# Side-chain changes in an antibody Fv modelled against a TfoX N-terminal domain protein

The starting design is an antibody Fv that sits with both chains against the TfoX N-terminal domain-containing protein of Maritalea myrionectae. Structures and effects on binding alike are computed from modelled interfaces, not measured.

Target: MGKSTRVEIPDQQLAAFDHLVERFADIERKGKTSPYTSVNGHMFSLLGKDGVLGIRLSKADQATFRAQYESGDFIQHGAVMRDYVKVPDDLLLDITAMVPWFEKSHQHAQSLKPK

Starting design: VH: EVQLQESGPSLVKPSQTLSLTCSVTGDSIDDNPWSWIRKFPGNKLEYMGYILDEELTDYHPSLKSRISITRDTSKNQYYLQLNSVTTEDTATYYCARPPPFYWGQGTSVTVSS VL: DIVLTQSPATLSVTPGDSVSLSCRASQSFESPLHWYQQKSHESPRLLIKYVSELASGIPSRFSGSGSGTDFTLSINSVETEDFGMYFCQQNIDFLSTFGGGTKLEIK

Predicted starting complex, target first:
């Protein structure tokens, strides 16, 4: 892990995301400067330079998530990321609560036609 | 100040592969969705695709079967490869970085026998 | 597919006229919409970012507005240097979409 390439991502959020991804044997954390996960060519999580995690969810799970957490649009590099929710920092740092949501995100991405 | 400069052939024969290079100074290409955009003779712009990472690329649906965007972070360059070109691929090709786009100077490519 | 439809395709005016150029999105997103000017043999030049924010160095006769699916670029009192192509642009999932363009030409 190159410390000089992550000056923009807070150490706490990066460590929390890495710990989260490590809970899943079939998921590899990728990205040199913007950590992300993908399956079958579909990105389903992205930790932005601002330390904000976005996860891709089904429409039904988006609705459940937004009923439970305050979340806005996930915008990265000036683009609205369709079907992503912003993960609050408190949720990212609470691995017990975050694991089920990350699992739902992974399952949703697996259901999409491979690229 | 970020600068992008396209380079490559100005003439390509039909059925061949068009290969272009974008050289970037003033910014690192290992972050951001670095993009290729082209303008046709009729002044229509087409967003061709981007590269954010070696496994994080996406392309305009009409080009997906014959386009490839790659990069070399050690040279701070990224590349366009467009296979099986036809005269309809005649255009000015731009490299660009969002947001909002910082554009290169553009390079004119003619596809002709 | 996300489509941006610009109208009119061509607008012929006399310097001093005030004009409005339309960009309509096929779907309503909260994605920022941007406007570019392109003159012959030049790269596109950013005019308006984020619907209504004037880009640095752009004269105040340019303005942008809109929401939902309908967006407008306005030029108050067109000057001879304003003739050229105008494009709108949106960015969703890192894939940008451009409108078909409006050509602003001298009458």
């Amino acid at each position: 892990m190159g410390k000089s390439t992550r000056v923009e991502i807070p150490d706490q959020q990066l460590a929390a995301f890495d710990h989260l991804v490590e809970r899943f044997a079939d998921i590899e954390r990728k990205g040199k400067t913007s950590p992300y996960t993908s399956v079958n060519g579909h990105m389903f999580s992205l930790l932005g330079k601002d330390g904000v995690l976005g996860i891709r969810l089904s429409k039904a799970d988006q609705a459940t998530f937004r009923a439970q957490y305050e979340s806005g649009d996930f915008i990265q590099h000036g683009a609205v990321m369709r079907d992503y929710v912003k993960v609050p920092d408190d949720l990212l740092l609470d691995i017990t609560a975050m694991v089920p949501w990350f699992e739902k995100s992974h399952q949703h991405a697996q259901s999409l036609k491979p690229k | 100040e970020v600068q992008l400069q396209e380079s490559g052939p100005s003439l390509v024969k039909p059925s061949q592969t068009l290969s272009l290079t974008c050289s970037v100074t003033g910014d690192s290409i290992d972050d951001n969705p670095w993009s290729w955009i082209r303008k046709f003779p009729g002044n229509k712009l087409e967003y061709m695709g981007y590269i954010l990472d070696e496994e994080l690329t996406d392309y305009h649906p009409s080009l997906k079967s014959r386009i490839s965007i790659t990069r070399d972070t050690s040279k701070n360059q990224y590349y366009l490869q467009l296979n099986s070109v036809t005269t309809e691929d005649t255009a000015t090709y731009y490299c660009a970085r969002p947001p909002p786009f910082y554009w290169g100077q553009g390079t004119s490519v003619t596809v002709s026998s | 597919d996300i489509v941006l439809t610009q109208s009119p395709a061509t607008l012929s005016v006399t310097p001093g006229d005030s004009v409005s150029l339309s960009c309509r999105a096929s779907q309503s997103f909260e994605s920022p919409l941007h406007w570019y000017q392109q003159k012959s043999h030049e790269s596109p030049r950013l005019l308006i970012k984020y619907v209504s924010e004037l880009a640095s160095g752009i004269p105040s006769r340019f303005s942008g507005s809109g929401s939902g699916t309908d967006f407008t670029l306005s030029i108050n009192s067109v000057e001879t240097e304003d003739f050229g192509m105008y494009f709108c642009q949106q960015n969703i999932d890192f894939l940008s979409t451009f409108g078909g363009g409006t050509k602003l030409e001298i009458k």

Numbering is sequential along each chain, and residues without a VH or VL label belong to the target. Acidic side chains in CDR-H1 and CDR-H2 pair with Lys30, Lys49 and Lys115, while CDR-L3 follows the target loop from Gln76 to Arg82. Each variant is built on and compared with the reference, the best design so far, initially the starting design.

## VL Asn91 to Leu

VL Asn91 rests on Ala79 and shares a backbone hydrogen bond with Val80. The change is predicted to destabilize the complex. Leucine keeps both contacts, so they do not explain the result, although VH Glu55 no longer packs against Lys30.

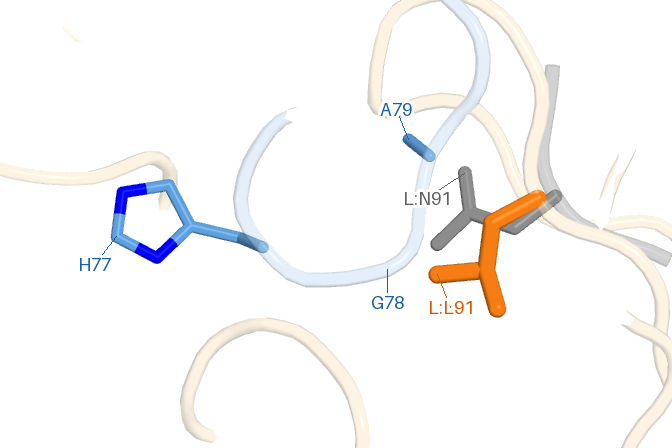
VL Asn91 to Leu near His77, Gly78 and Ala79, with the old side chain gray, the new one orange and the target blue. Only one of the repeated predictions is pictured each time, with dashes for its possible hydrogen bonds; a bond that most other predictions lack is treated as absent in the text.

## VH Leu56 to Thr and VL Asp93 to Glu

VH Leu56 lies against Tyr36 and Met43; VL Asp93 forms a salt bridge with Arg82 and hydrogen-bonds to the Val80 and Arg82 backbone. A large predicted loss follows. The pose shifts, threonine only grazes the target, and glutamate pairs with Arg56 instead. Either lost anchor could be responsible.

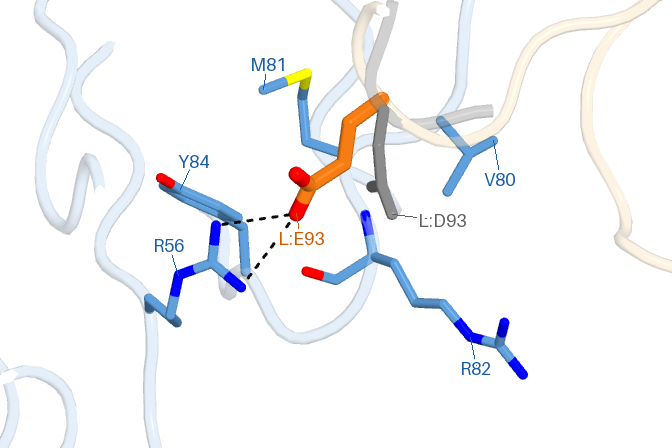
VL Asp93 to Glu with Arg56, Val80 and Arg82.

## VH Asp31 to Glu and VH Asp53 to Gln

VH Asp31 pairs with Lys49, and VH Asp53 hydrogen-bonds to Tyr36. Together the changes give a predicted loss. Glutamate keeps the salt bridge, glutamine bonds to the Ser34 backbone instead, and VH Pro99 leaves Gly78. The longer side chains may fit less well.

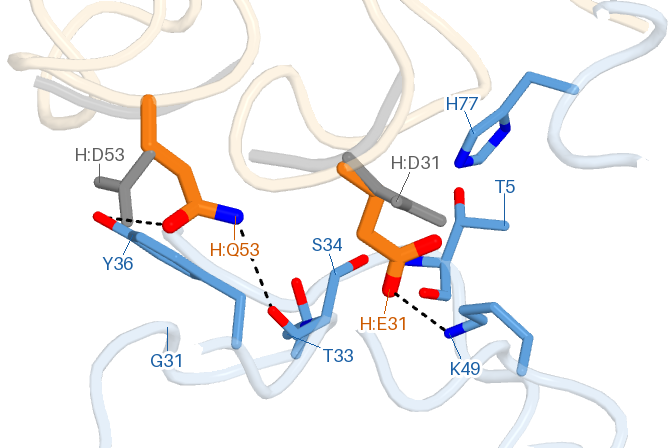
VH Asp31 to Glu and VH Asp53 to Gln with Ser34, Tyr36 and Lys49.

## VL Asp93 to Tyr

This change alone replaces the aspartate paired with Arg82. It is predicted to destabilize the complex strongly. Tyrosine retains the backbone bonds and packs against Met81, Arg82 and Tyr84, but the salt bridge disappears and VL Phe94 loses Ala79. Added bulk apparently cannot replace the charge pair.

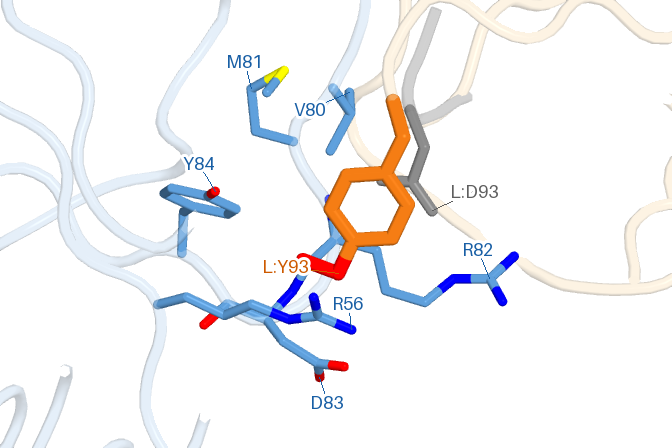
VL Asp93 to Tyr with Met81, Arg82 and Tyr84.

## VH Asp31 to Val and VL Pro32 to Leu

VH Asp31 bridges to Lys49, while VL Pro32 just brushes Gly78 and Val80. The result is a predicted loss. Leucine settles against Ile75, Ala79 and Val80, but valine makes little contact and VH Asp53 loses its bond to Tyr36. Neither change can be singled out.

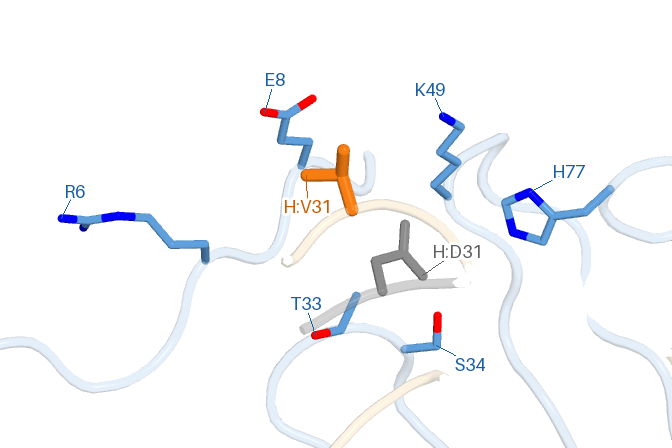
VH Asp31 to Val with Thr33, Lys49 and His77.

## VH Asp58 to Ser and VL Phe94 to Met

VH Asp58 pairs with Lys115, and VL Phe94 nestles among Leu46, Gln76, His77, Ala79 and Met81. This variant shows a large predicted loss. Serine finds no lasting partner, and methionine reaches only His77 and Met81. The broken ion pair and the less fully occupied pocket may both contribute.

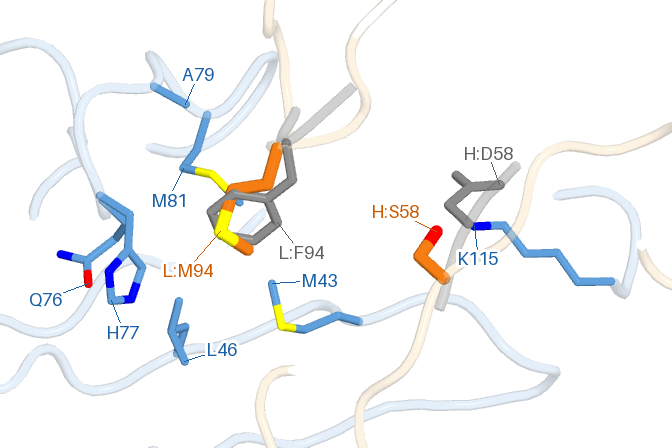
VL Phe94 to Met and VH Asp58 to Ser with Leu46, His77, Met81 and Lys115.

## VH Asn32 to Asp and VL Ile92 to Val

VH Asn32 hydrogen-bonds to His77, and VL Ile92 leans on Arg82. Predicted stability is essentially unchanged, and the reference stays. The new aspartate takes over Lys49 from VH Asp31 and valine still meets Arg82, suggesting an even exchange.

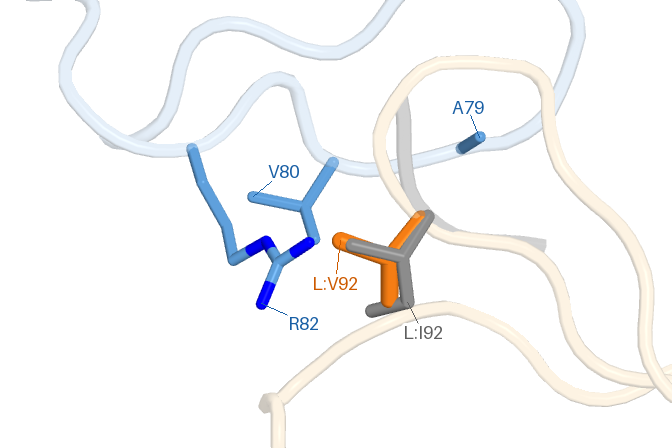
VL Ile92 to Val with Ala79, Val80 and Arg82.

## VL Asp93 to Gln

A neutral amide replaces the carboxylate facing Arg82. The change brings a predicted loss. Glutamine contacts Met81 and Arg82 but lacks the salt bridge and the backbone bond to Val80, so polarity alone seems insufficient.

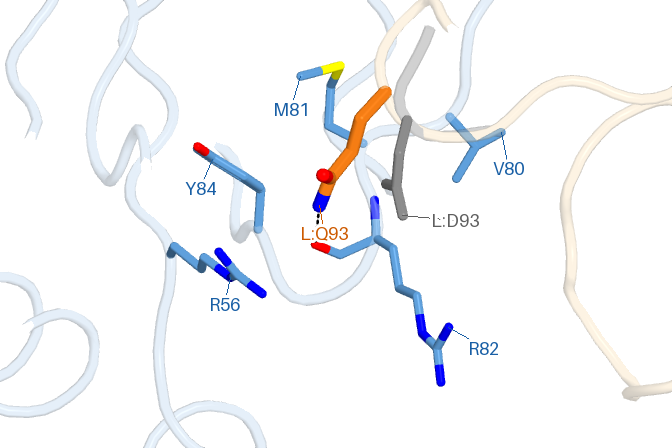
VL Asp93 to Gln with Val80, Met81 and Arg82.

## VH Glu55 to Gln and VL Glu30 to Val

VH Glu55 pairs with Lys30, whereas VL Glu30 lies near the like-charged Asp73. The predicted effect is neutral, and neither change is kept. Both new side chains touch the same partners without a charge, so a lost attraction may offset a relieved repulsion.

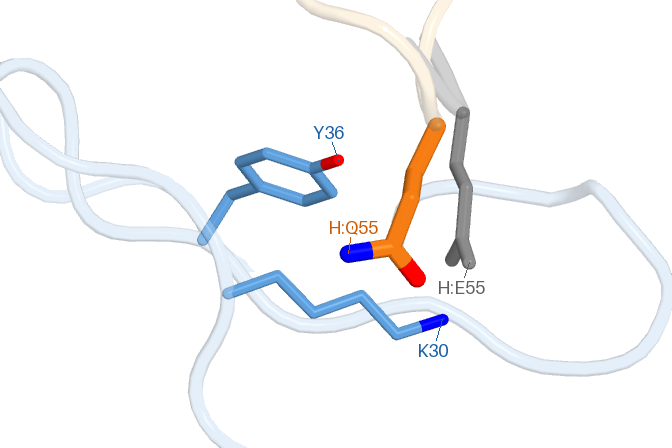
VH Glu55 to Gln with Lys30 and Tyr36.

## VH Asp31 to Gly and VL Phe29 to Tyr

VH Asp31 pairs with Lys49, and VL Phe29 rests on Arg82. No clear gain or loss is predicted, leaving the reference in place. The glycine backbone bonds to Thr33 and His77, and tyrosine preserves the ring contact. The Lys49 salt bridge therefore appears replaceable.

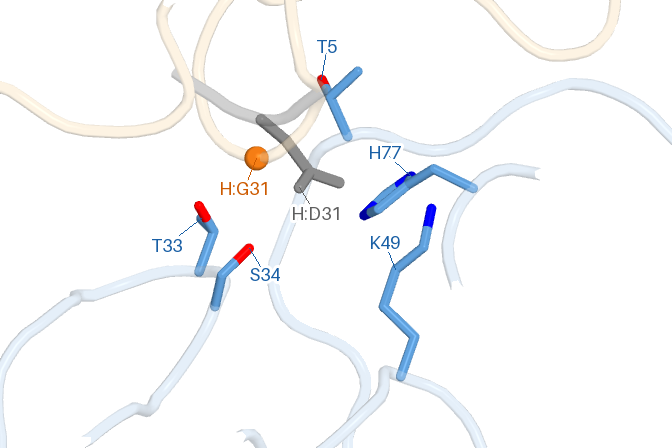
VH Asp31 to Gly with Thr33, Lys49 and His77.

## VH Leu56 to Tyr and VH Pro98 to Asn

VH Leu56 covers Tyr36 and Met43, while VH Pro98 skims His77. The pair is predicted to destabilize the complex. Both replacements keep the same partners, and the contacts offer no clear explanation. Losing proline could loosen CDR-H3.

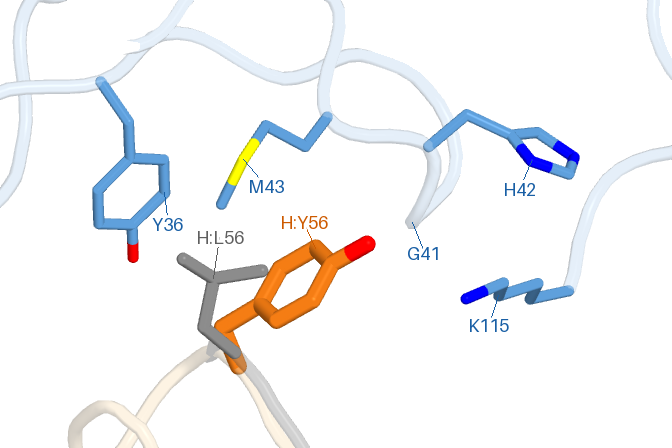
VH Leu56 to Tyr with Tyr36 and Met43.

## VH Pro33 to Lys and VL Phe94 to Met

VH Pro33 sits against His77, which also lines the pocket holding VL Phe94. The outcome is a predicted loss. Lysine maintains the His77 contact, but methionine again misses Leu46, Gln76 and Ala79, making the missing ring a plausible cause.

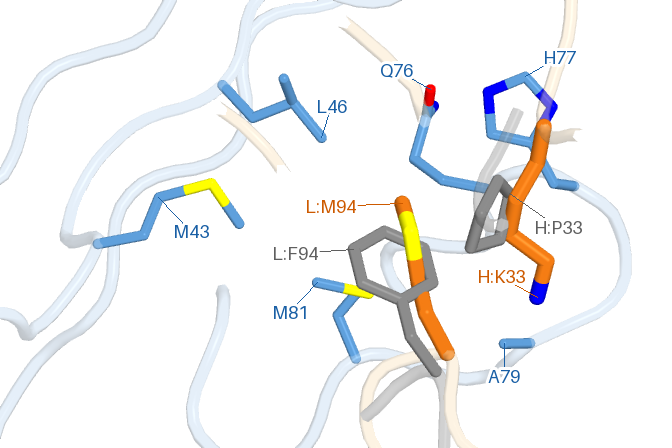
VL Phe94 to Met and VH Pro33 to Lys with Leu46, His77 and Met81.

## VH Asp31 to Tyr and VL Phe94 to Tyr

VH Asp31 pairs with Lys49, and VL Phe94 reaches Leu46 in its pocket. Two tyrosines produce a predicted loss. VH Tyr31 trades the salt bridge for packing on Arg6, Thr33 and Lys49, and VL Tyr94 no longer touches Leu46. A hydroxyl may suit that nonpolar spot poorly.

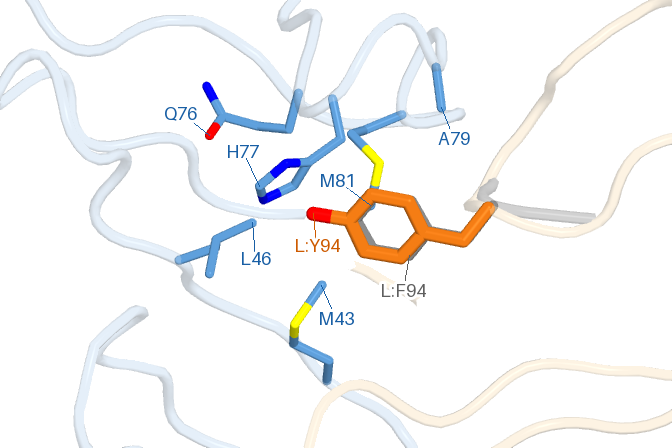
VL Phe94 to Tyr with Leu46, His77 and Met81.

## VH Asp53 to Glu and VL Asp93 to Leu

VH Asp53 bonds to Tyr36, and VL Asp93 holds Val80 and Arg82. These changes are predicted to destabilize the complex. Glutamate adds hydrogen bonds from Lys32 to Ser34, but leucine moves to Met81 and Tyr84, and VL Asn91 loses its bond to Val80. The CDR-L3 disruption probably dominates.

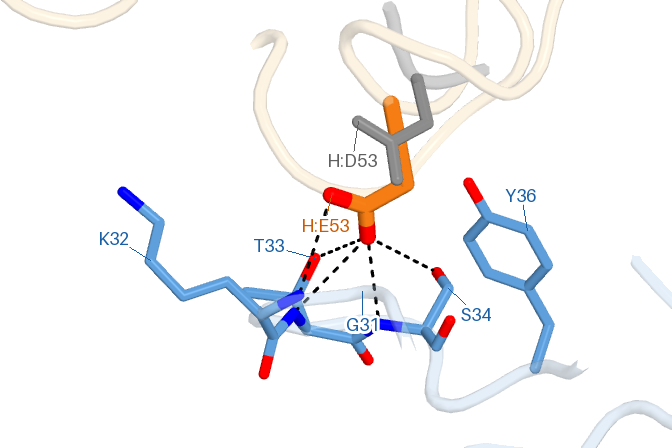
VH Asp53 to Glu with Lys32, Thr33, Ser34 and Tyr36.

## VH Pro33 to Leu

VH Pro33 packs against His77. Replacing it gives a predicted gain, and the variant becomes the reference. Leucine keeps that contact, while VH Asp30 now packs on Arg6 and Thr33, VH Asp31 bonds to the Val7 backbone, and VH Asp53 leaves Tyr36. A nonpolar side chain without proline's backbone restraint may let CDR-H1 settle closer to the target's N-terminal segment.

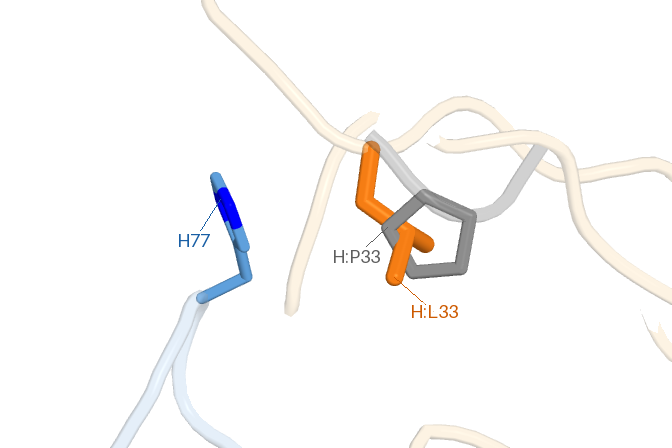
VH Pro33 to Leu with His77.

## VH Asp30 to Glu and VH Leu56 to Trp

VH Asp30 now pairs with Arg6 and contacts Thr33 and Lys49; VH Leu56 still covers Tyr36 and Met43. The combination is predicted to stabilize the complex, and both changes are carried forward. Glutamate keeps the Arg6 salt bridge, tryptophan extends to Ser38, and VH Glu55 gains contacts with Lys30, Gly31 and Tyr36. Wider coverage of the strands may help, though neither change is isolated.

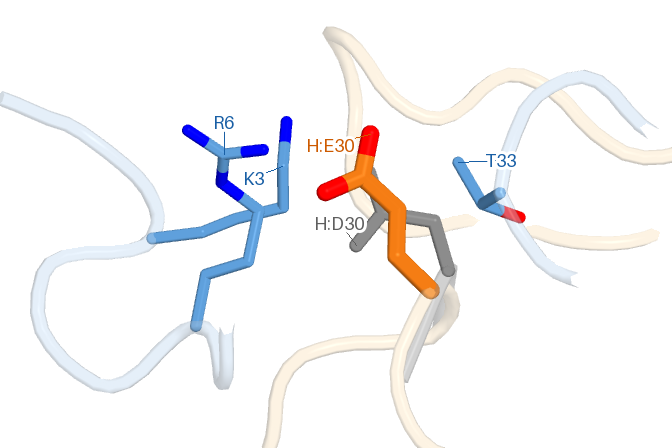
VH Asp30 to Glu with Lys3, Arg6 and Thr33.

## VH Ser28 to Ala and VL Asn91 to Ser

In this reference VH Ser28 touches Arg6, and VL Asn91 rests on Ala79 and bonds to the Gly78 and Val80 backbone. A predicted gain results, making this variant the reference. Serine keeps both bonds but releases Ala79, and alanine adds Lys3. VH Glu30 also pairs with Lys3, and VH Gly26 bonds to Gly2. Closer engagement of the N-terminus is a possible reason, but the credit cannot be divided.

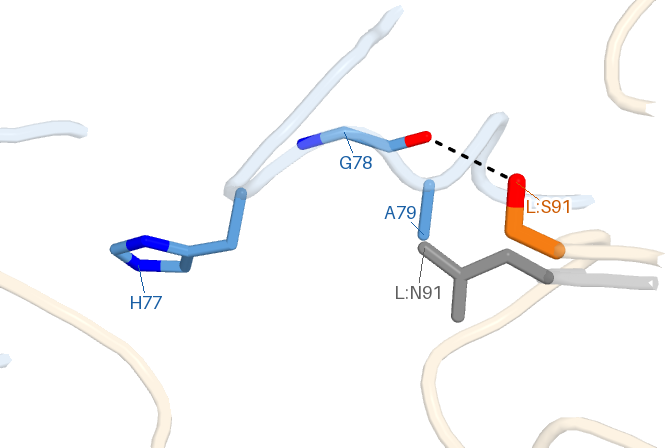
VL Asn91 to Ser with His77, Gly78 and Ala79.

## VH Gly26 to Asn and VL Phe94 to Lys

The VH Gly26 backbone bonds to Gly2 and Ser4, and VL Phe94 fills its pocket. The predicted loss is large, and the changes are dropped. The binder cannot be placed reliably, so new contacts are unknown. Burying a charge beside Leu46 and Met81 is probably costly, and asparagine may also disturb CDR-H1.

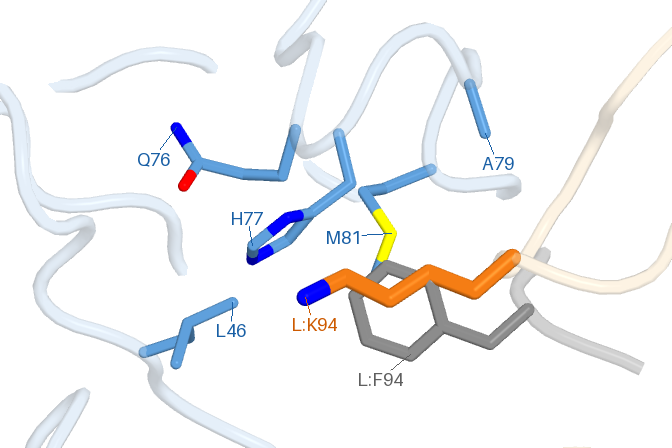
VL Phe94 to Lys with Leu46, His77 and Met81.

## The best design and what the target favors

The best design carries VH Ala28, VH Glu30, VH Leu33, VH Trp56 and VL Ser91. It shows a large predicted gain over the start, with a confidently modelled interface.

Final design: VH: EVQLQESGPSLVKPSQTLSLTCSVTGDAIEDNLWSWIRKFPGNKLEYMGYILDEEWTDYHPSLKSRISITRDTSKNQYYLQLNSVTTEDTATYYCARPPPFYWGQGTSVTVSS VL: DIVLTQSPATLSVTPGDSVSLSCRASQSFESPLHWYQQKSHESPRLLIKYVSELASGIPSRFSGSGSGTDFTLSINSVETEDFGMYFCQQSIDFLSTFGGGTKLEIK

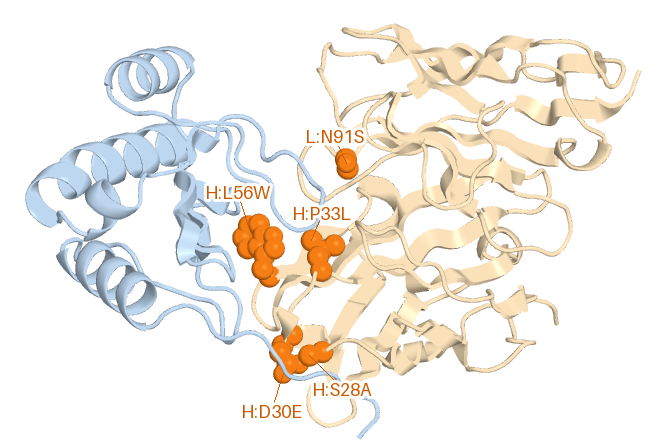
The final complex, target pale blue and binder pale orange, with side chains that differ from the start as orange spheres.

The predictions favor an intact CDR-L3 grip on the Gln76 to Arg82 loop: a short acidic side chain at VL 93 for Arg82, phenylalanine at VL 94 for the pocket by Leu46 and Met81, and a small polar residue rather than leucine at VL 91, with backbone bonds to Val80 preserved.

They also favor leucine at VH 33 against His77. With less certainty, because the changes are paired, they favor tryptophan at VH 56 over Tyr36 and Met43, and alanine at VH 28 with glutamate at VH 30 beside Lys3 and Arg6. The starting salt bridges to Lys30 and Lys49 appear less important. The main changes to avoid are replacing VL Asp93 or VL Phe94, since every variant that does so is predicted to destabilize the complex, even when it adds contacts.